# Designing a nanobody against an HTH OST-type domain protein

The target is an HTH OST-type domain-containing protein from Burkholderiales, and the sequence used may be just one domain of it. The site spans two helical stretches, the loop between them and some nearby strand residues, mixing hydrophobic side chains with charged ones.

Target sequence: MGAAGCVSALREAIFALAVDGWASVDAAADWISAQYPDQTPEKYGCRTWRQVIHESRRFDLRYRDEDCRKQAWYQERTKVQKVGR

Starting nanobody (VHH): QVQLQESGGGLEQAGDSLRLSCAASGLTSNKYVSGWFRQAPGKEREFVAYIFGKSGSRYYTNSVKGRFTISRDNAKNTVYLQMNSLKPEDTAVYYCARSTNFGIIRDEGTYDYWGQGTQVTVSS

Folding the sequences together gives this model.
């Protein structure tokens, strides 16, 4: 199962965790490890889910200051933006 | 057998604080999600907050963000809800819930184990 499996798992995690389309990367990692225990960043050539998110180019990453620490959050990019391909 | 027991509910004045506890027995893994839900009289039960046992990642419904804090103590197998700046609209029965089989975390149907509920009443 290649890179397509990692993107699918990350999308499912957003649907499971978010209200506004944003999900915590740490929450997504927990969710995927429980739902799909054999899906890991290493199987996709990465060390972390954050790296998978970045390298796939399918998601936006932002940091939010919550509980006195920065936490990474991600959302799926939309197709409606017509920026150069 | 998994059991959840809420405690800490009561009658408070607006602006006061209250801490709810949810002690779990029968589960010892940190691979869980725990949530708080509440149900006001005549309304559907609504999501308040969740926390993942392993990472401690947490999320809040907008109406409580900045006022409520969810936390956990894995050694005591207990999850807490610290409620600050209480308002009359926070009056509800508060339920804790837990799942080790993750689905849509804001959906009450995802949670396998539920407490009996604890009443929180906030007067002006």
């Amino acid at each position: 199962m290649g890179a397509a499996g990692c993107v699918s798992a990350l999308r499912e995690a957003i649907f499971a965790l978010a209200v506004d389309g944003w999900a915590s990367v740490d929450a997504a990692a927990d969710w995927i490890s429980a739902q799909y225990p054999d899906q890991t960043p290493e199987k996709y050539g990465c060390r972390t889910w954050r790296q998978v998110i970045h390298e796939s180019r399918r998601f936006d990453l932002r940091y939010r200051d919550e509980d006195c620490r920065k936490q990474a959050w991600y959302q799926e990019r939309t197709k409606v933006q017509k920026v150069g391909r | 057998q998994v059991q959840l027991q809420e405690s800490g509910g009561g009658l408070e004045q607006a602006g006061d604080s209250l801490r709810l506890s949810c002690a779990a027995s029968g589960l010892t893994s940190n691979k869980y999600v725990s949530g708080w839900f509440r149900q006001a009289p005549g309304k559907e039960r609504e999501f308040v907050a969740y926390i993942f046992g392993k990472s401690g990642s947490r999320y809040y419904t907008n109406s409580v963000k900045g006022r409520f804090t969810i936390s956990r103590d894995n050694a005591k197998n207990t999850v807490y809800l610290q409620m600050n700046s209480l308002k009359p609209e926070d009056t509800a029965v508060y339920y804790c819930a837990r799942s080790t089989n993750f689905g849509i975390i804001r959906d009450e149907g995802t949670y396998d184990y539920w407490g009996q509920g604890t009443q929180v009443t906030v007067s002006s």

Residues are numbered sequentially along each chain, not by an antibody scheme. All structures and binding effects described here are computed, not measured.

The starting nanobody binds mainly through CDR2 and CDR3 in the model. Its F52 and I105 rest on target L17 and W31, its Y59 lies against target V19 and W73, and its R58 forms a salt bridge with target D67. Each variant is compared with the template, the best design up to that point.

## 1. Positions 103 and 105

This variant changes G to N at position 103 and I to D at position 105, both in CDR3. Predicted affinity falls sharply, and no reliable pose emerges. In the template, the G103 backbone hydrogen-bonds to target W31, while I105 covers target L17 and W31 and pairs backbones with target A16. A carboxylate probably suits that hydrophobic patch badly, although N103 may contribute too.

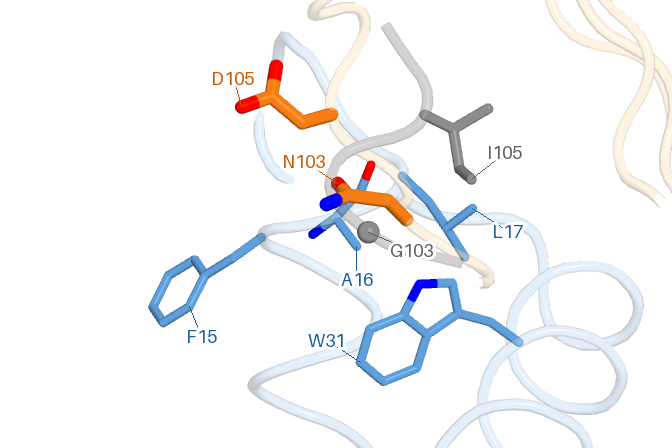
I105D and G103N overlaid on the starting pose near target F15, A16, L17 and W31, with old side chains gray, new ones orange and target residues blue. The close-ups each come from a single predicted structure, whose polar contacts are dashed; the text counts only contacts that most of the models share.

## 2. Positions 52 and 105

Changing F to Y at position 52 in CDR2 and I to L at position 105 gives a better predicted binder. Y52 stays against target L17, A27 and W31 and adds a hydrogen bond to the W31 backbone, though it leaves D30. L105 keeps the backbone bond to target A16 without the packing of I105. Nearby, binder F47 reaches target V19, while G103 loses its hydrogen bond.

A hydroxyl that adds a polar anchor while the ring stays in place is a plausible benefit, but the two mutations are not separated. Both enter the template.

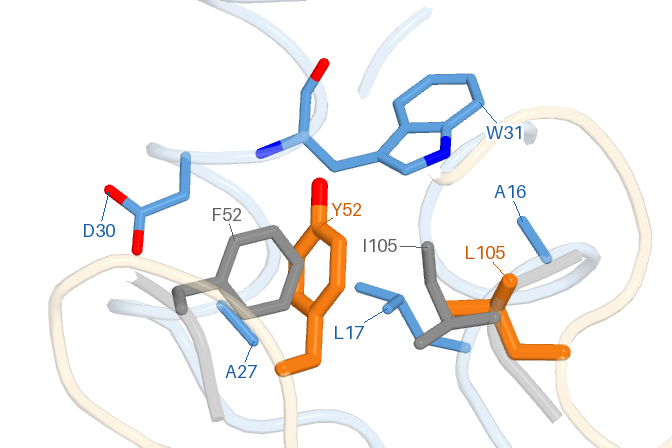
F52Y and I105L with target A16, L17, A27, D30 and W31.

## 3. Position 104

With I to R at position 104 in CDR3, predicted affinity drops steeply. The template's I104 lies against target F15, whereas the variant cannot be placed with confidence. The likely cost is trading a compact hydrophobic partner for that ring for a long, charged side chain. The template keeps I104.

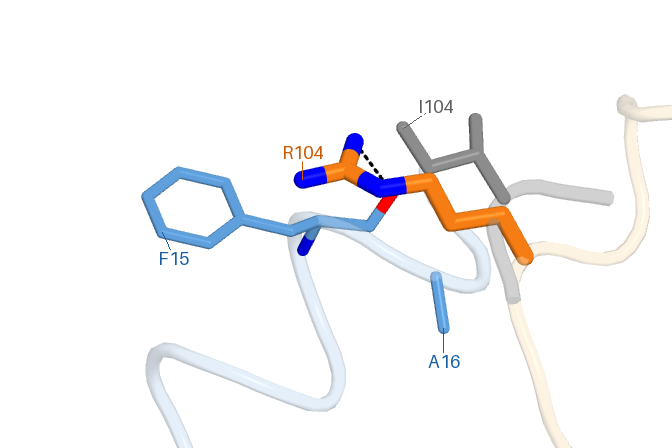
I104R beside target F15 and A16.

## 4. Positions 50 and 103

The mutations are Y to I at position 50 in CDR2 and G to R at position 103. The result is a much poorer predicted binder with no dependable pose. Y50 both packs against target L17 and hydrogen-bonds to its backbone, and an isoleucine side chain cannot make that bond. G103 only grazes target A16, but arginine may not fit in its place. Either mutation could be responsible, and neither is kept.

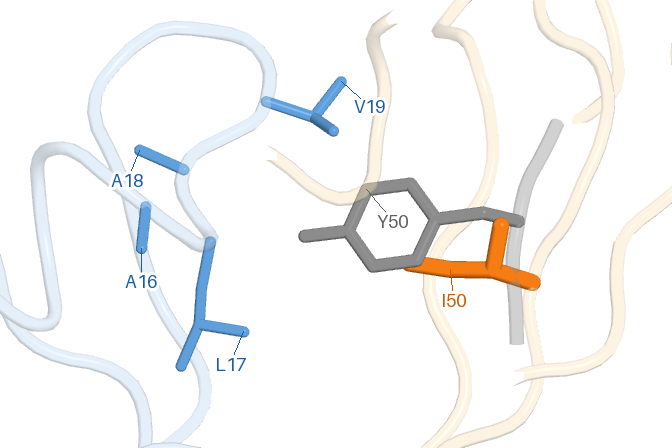
Y50I with target A16, L17, A18 and V19.

## 5. Positions 53 and 105

Here G to S at position 53 in CDR2 accompanies L to V at position 105. Predicted affinity falls a long way, and the pose is again uncertain. G53 has only a glancing contact with target D30, and L105 pairs backbones with target A16. These contacts do not explain the loss, though both mutations could alter loop shape. The template is unchanged.

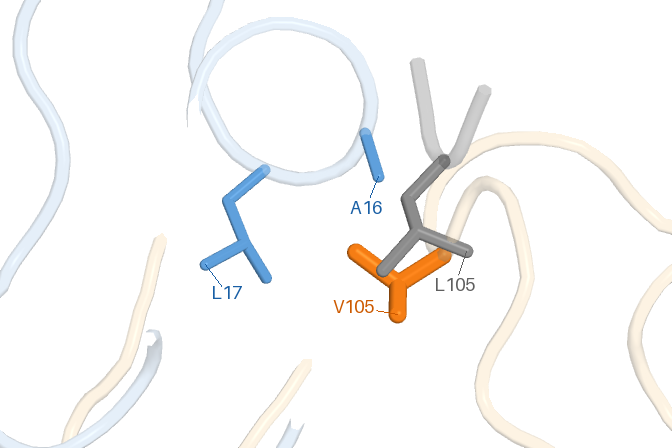
L105V next to target A16 and L17.

## 6. Position 59

Y to V at position 59 in CDR2 makes a poorer predicted binder. Y59 spans target L17 and W73 and hydrogen-bonds to the backbone of target S24. Valine touches W73 and V19 but gives up L17 and the hydrogen bond. Binder S55 and S57 gain hydrogen bonds elsewhere, apparently too little to replace tyrosine's reach and hydroxyl. Y59 stays.

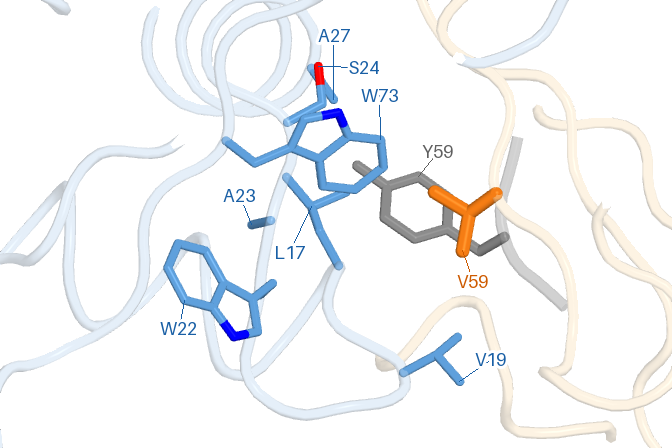
Y59V among target L17, V19, S24, A27 and W73.

## 7. Position 102

Predicted affinity rises with F to H at position 102 in CDR3. In the template, F102 only brushes target Q35, while histidine settles against target A34. Binder L105 also gains packing on target L17, and S57 on target W73. The smaller ring may let the loop sit more closely against this helix. H102 joins the template.

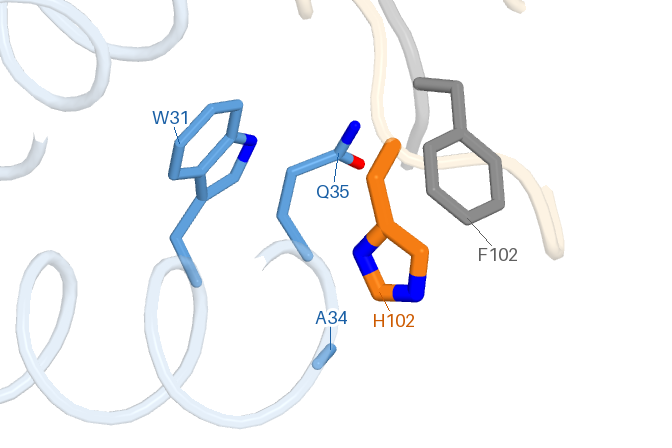
F102H beside target W31, A34 and Q35.

## 8. Position 52

This variant has Y to G at position 52 and is a poorer predicted binder. Tyrosine covers target L17, A27 and W31, whereas glycine makes no lasting contact. Binder L105 also leaves L17, and K54 loses its backbone bond to target D30. The ring therefore seems both to fill the hydrophobic patch and to support its neighbors. Y52 is retained.

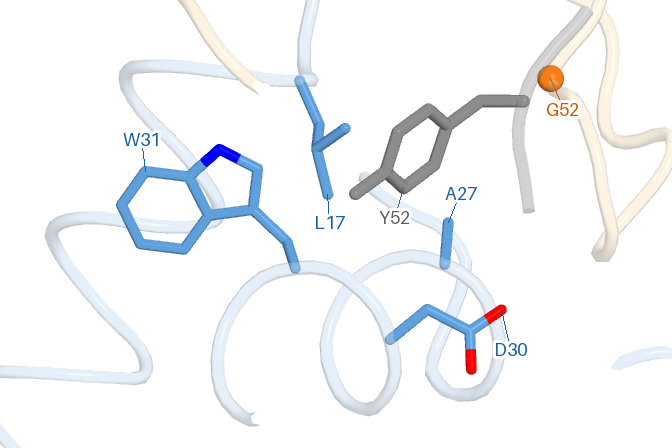
Y52G with target L17, A27, D30 and W31.

## 9. Positions 52 and 102

When Y to I at position 52 is combined with H to S at position 102, predicted affinity falls markedly. I52 contacts target A27 and D30 but misses L17 and W31. S102 gives up the packing of H102 on target A34 and only skims W31 and Q35. Less coverage at both positions probably explains the drop, in unknown shares. Neither mutation is carried forward.

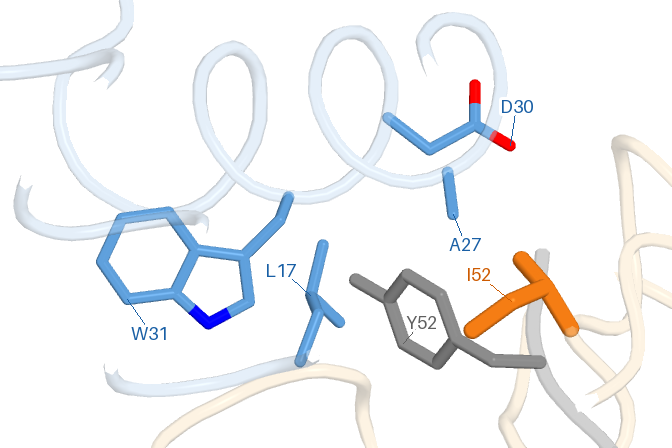
Y52I with target L17, A27, D30 and W31.

## 10. Positions 53 and 59

G to D at position 53 together with Y to A at position 59 yields a far poorer predicted binder. D53 finds no stable partner and brings a negative charge to a position that bordered target D30. A59 loses the tyrosine's contact with target L17 and its bond to S24, and hardly reaches V19 or W73. This echoes variant 6, although D53 may add its own penalty. The template stands.

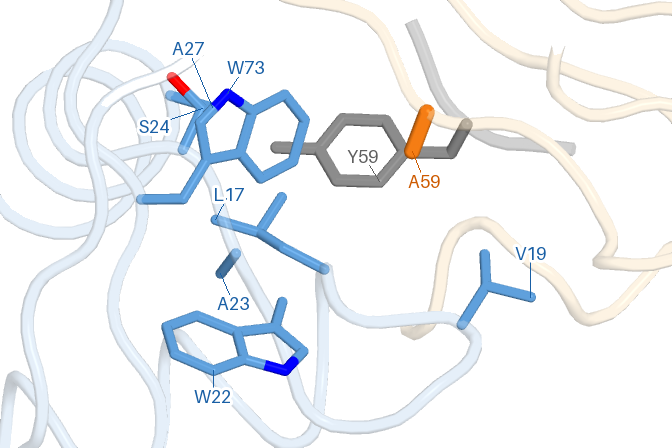
Y59A among target L17, V19, S24, A27 and W73.

## 11. Positions 52 and 102

The variant carries Y to W at position 52 and H to I at position 102. Its predicted affinity falls substantially. W52 keeps the tyrosine's contacts with target L17, A27 and W31 and adds D30, while I102 extends from target A34 to W31 and Q35. Binder S57 leaves target W73, but the contacts offer no clear explanation. Touching more of the target does not guarantee a better fit, and both mutations are dropped.

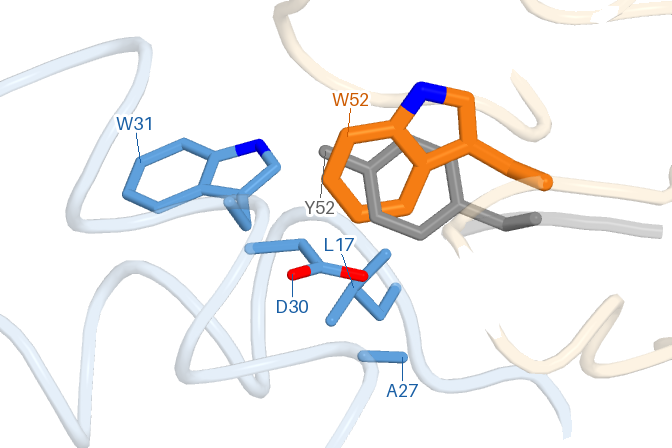
Y52W with target L17, A27, D30 and W31.

## 12. Positions 101 and 109

N to K at position 101 and G to E at position 109, both in CDR3, leave predicted affinity essentially unchanged. Neither position holds a contact with the target before or after, which is probably why the charges are tolerated. The template remains as it is.

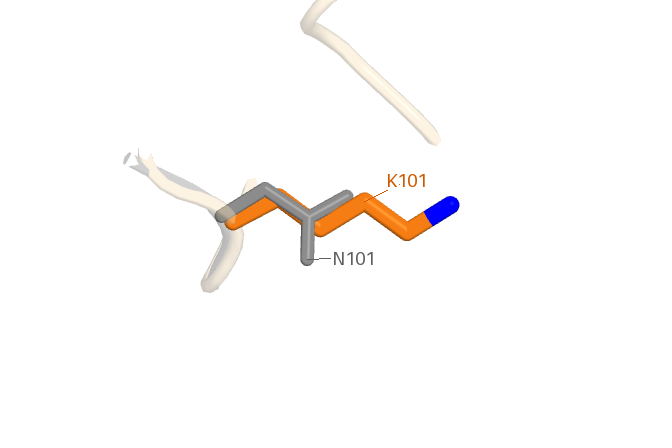
N101K, with no target residue close enough to be drawn.

## 13. Positions 52 and 105

Y to F at position 52 and L to I at position 105 restore the starting residues and produce a much poorer predicted binder. F52 keeps target L17 and W31 but trades A27 for D30. I105 retains the backbone bond to target A16 and loses the leucine's packing on L17. As in variant 2, Y52 with L105 is the favored pair, without showing which matters more. Both stay.

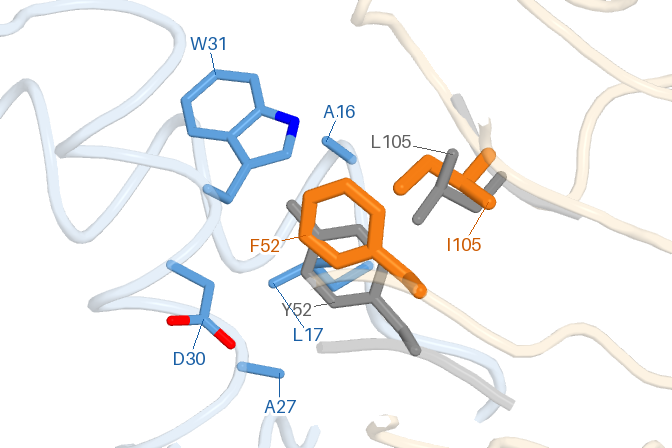
Y52F and L105I with target A16, L17, A27, D30 and W31.

## 14. Positions 55 and 59

With S to K at position 55 in CDR2 and Y to D at position 59, predicted affinity holds about level. S55 simply rests on target D26, whereas lysine adds a salt bridge to it and a backbone hydrogen bond to target R69. D59 touches target V19 and W73, but loses L17 and the S24 bond and sits near the like charge of target D20. A gain at 55 may be offsetting a loss at 59. The variant is not adopted.

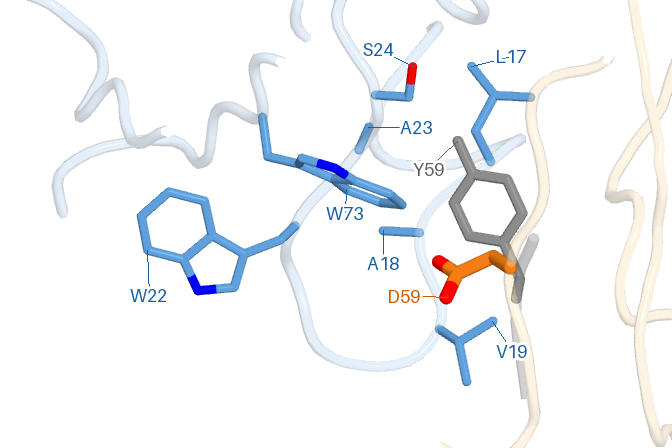
Y59D among target L17, V19, S24 and W73.

## 15. Positions 55 and 102

This variant pairs S to K at position 55 with H to L at position 102, and it is a better predicted binder. K55 again forms the salt bridge with target D26 and the backbone bond to R69, now with Y59 intact. L102 exchanges the histidine's contact with target A34 for packing and a backbone hydrogen bond with W31. Charge pairing and hydrophobic contact could both help, and neither mutation is tested alone. Both pass into the template.

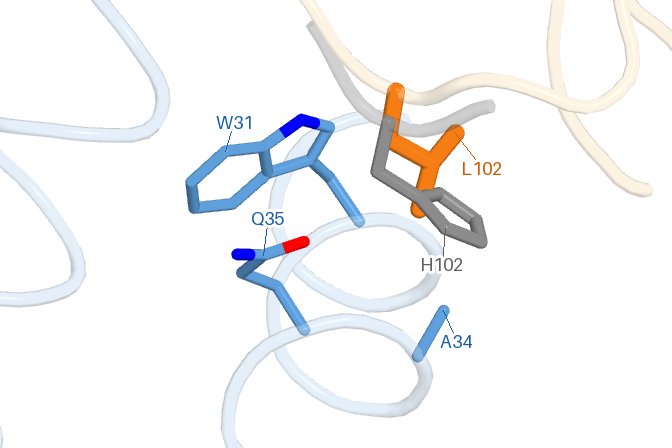
H102L beside target W31, A34 and Q35.

## 16. Position 106

R to K at position 106 in CDR3 makes little difference to predicted affinity. Arginine hydrogen-bonds to the backbone of target F15 and A18 and lies along V19, while lysine keeps only the V19 contact. Those bonds may add little net benefit, perhaps because water can replace them. The template keeps R106.

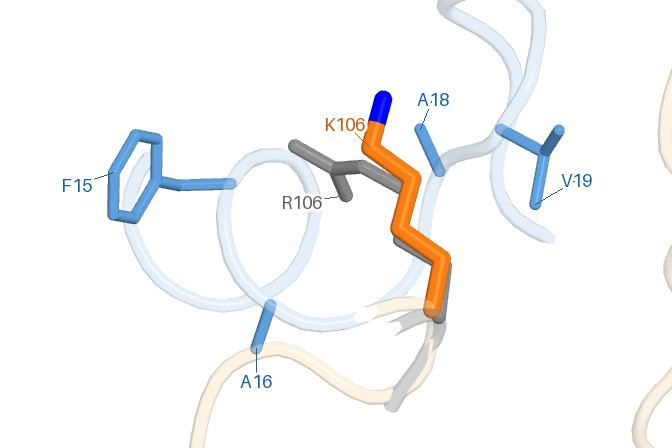
R106K with target F15, A16, A18 and V19.

## Final design

The best design is variant 15, a far better predicted binder than the start, with a confidently modelled interface. It carries F to Y at position 52, S to K at position 55, F to L at position 102 and I to L at position 105.

Final sequence: QVQLQESGGGLEQAGDSLRLSCAASGLTSNKYVSGWFRQAPGKEREFVAYIYGKKGSRYYTNSVKGRFTISRDNAKNTVYLQMNSLKPEDTAVYYCARSTNLGILRDEGTYDYWGQGTQVTVSS

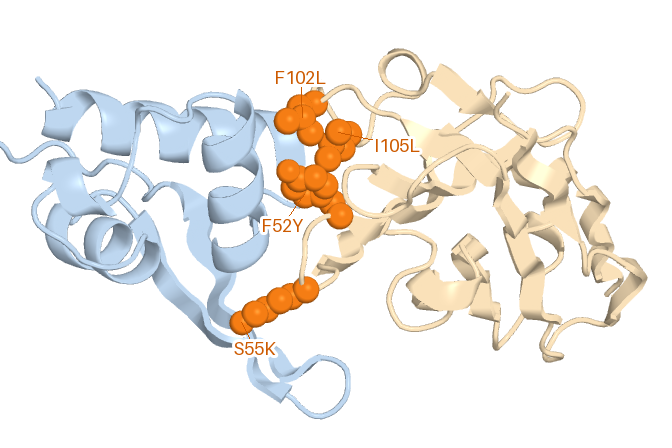
The final complex, with the target pale blue, the binder pale orange and side chains that differ from the start as orange spheres.

## What this target wants

The predictions favor covering the hydrophobic patch at target L17, A27 and W31 with side chains that also leave room for hydrogen bonds to the target backbone. Binder Y50, Y52 and Y59 each combine packing with such a bond. In CDR3, the favored set is hydrophobic: L102 on target W31, I104 on F15 and L105 on L17, with the L105 backbone paired to A16.

Around this core, the model places positive binder residues against target aspartates: K55 with D26, R58 with D67 and framework K65 with D20. Of these, only position 55 is varied. Position 106 accepts either arginine or lysine, and positions 101 and 109 tolerate the charges tried.

The predictions argue against removing the ring at 52, shrinking Y59 to a small hydrophobic residue, or placing arginine at 104. Tryptophan at 52, aspartate or valine at 105, and replacements for Y50, G53 or G103 also call for caution, though each appears only alongside another mutation.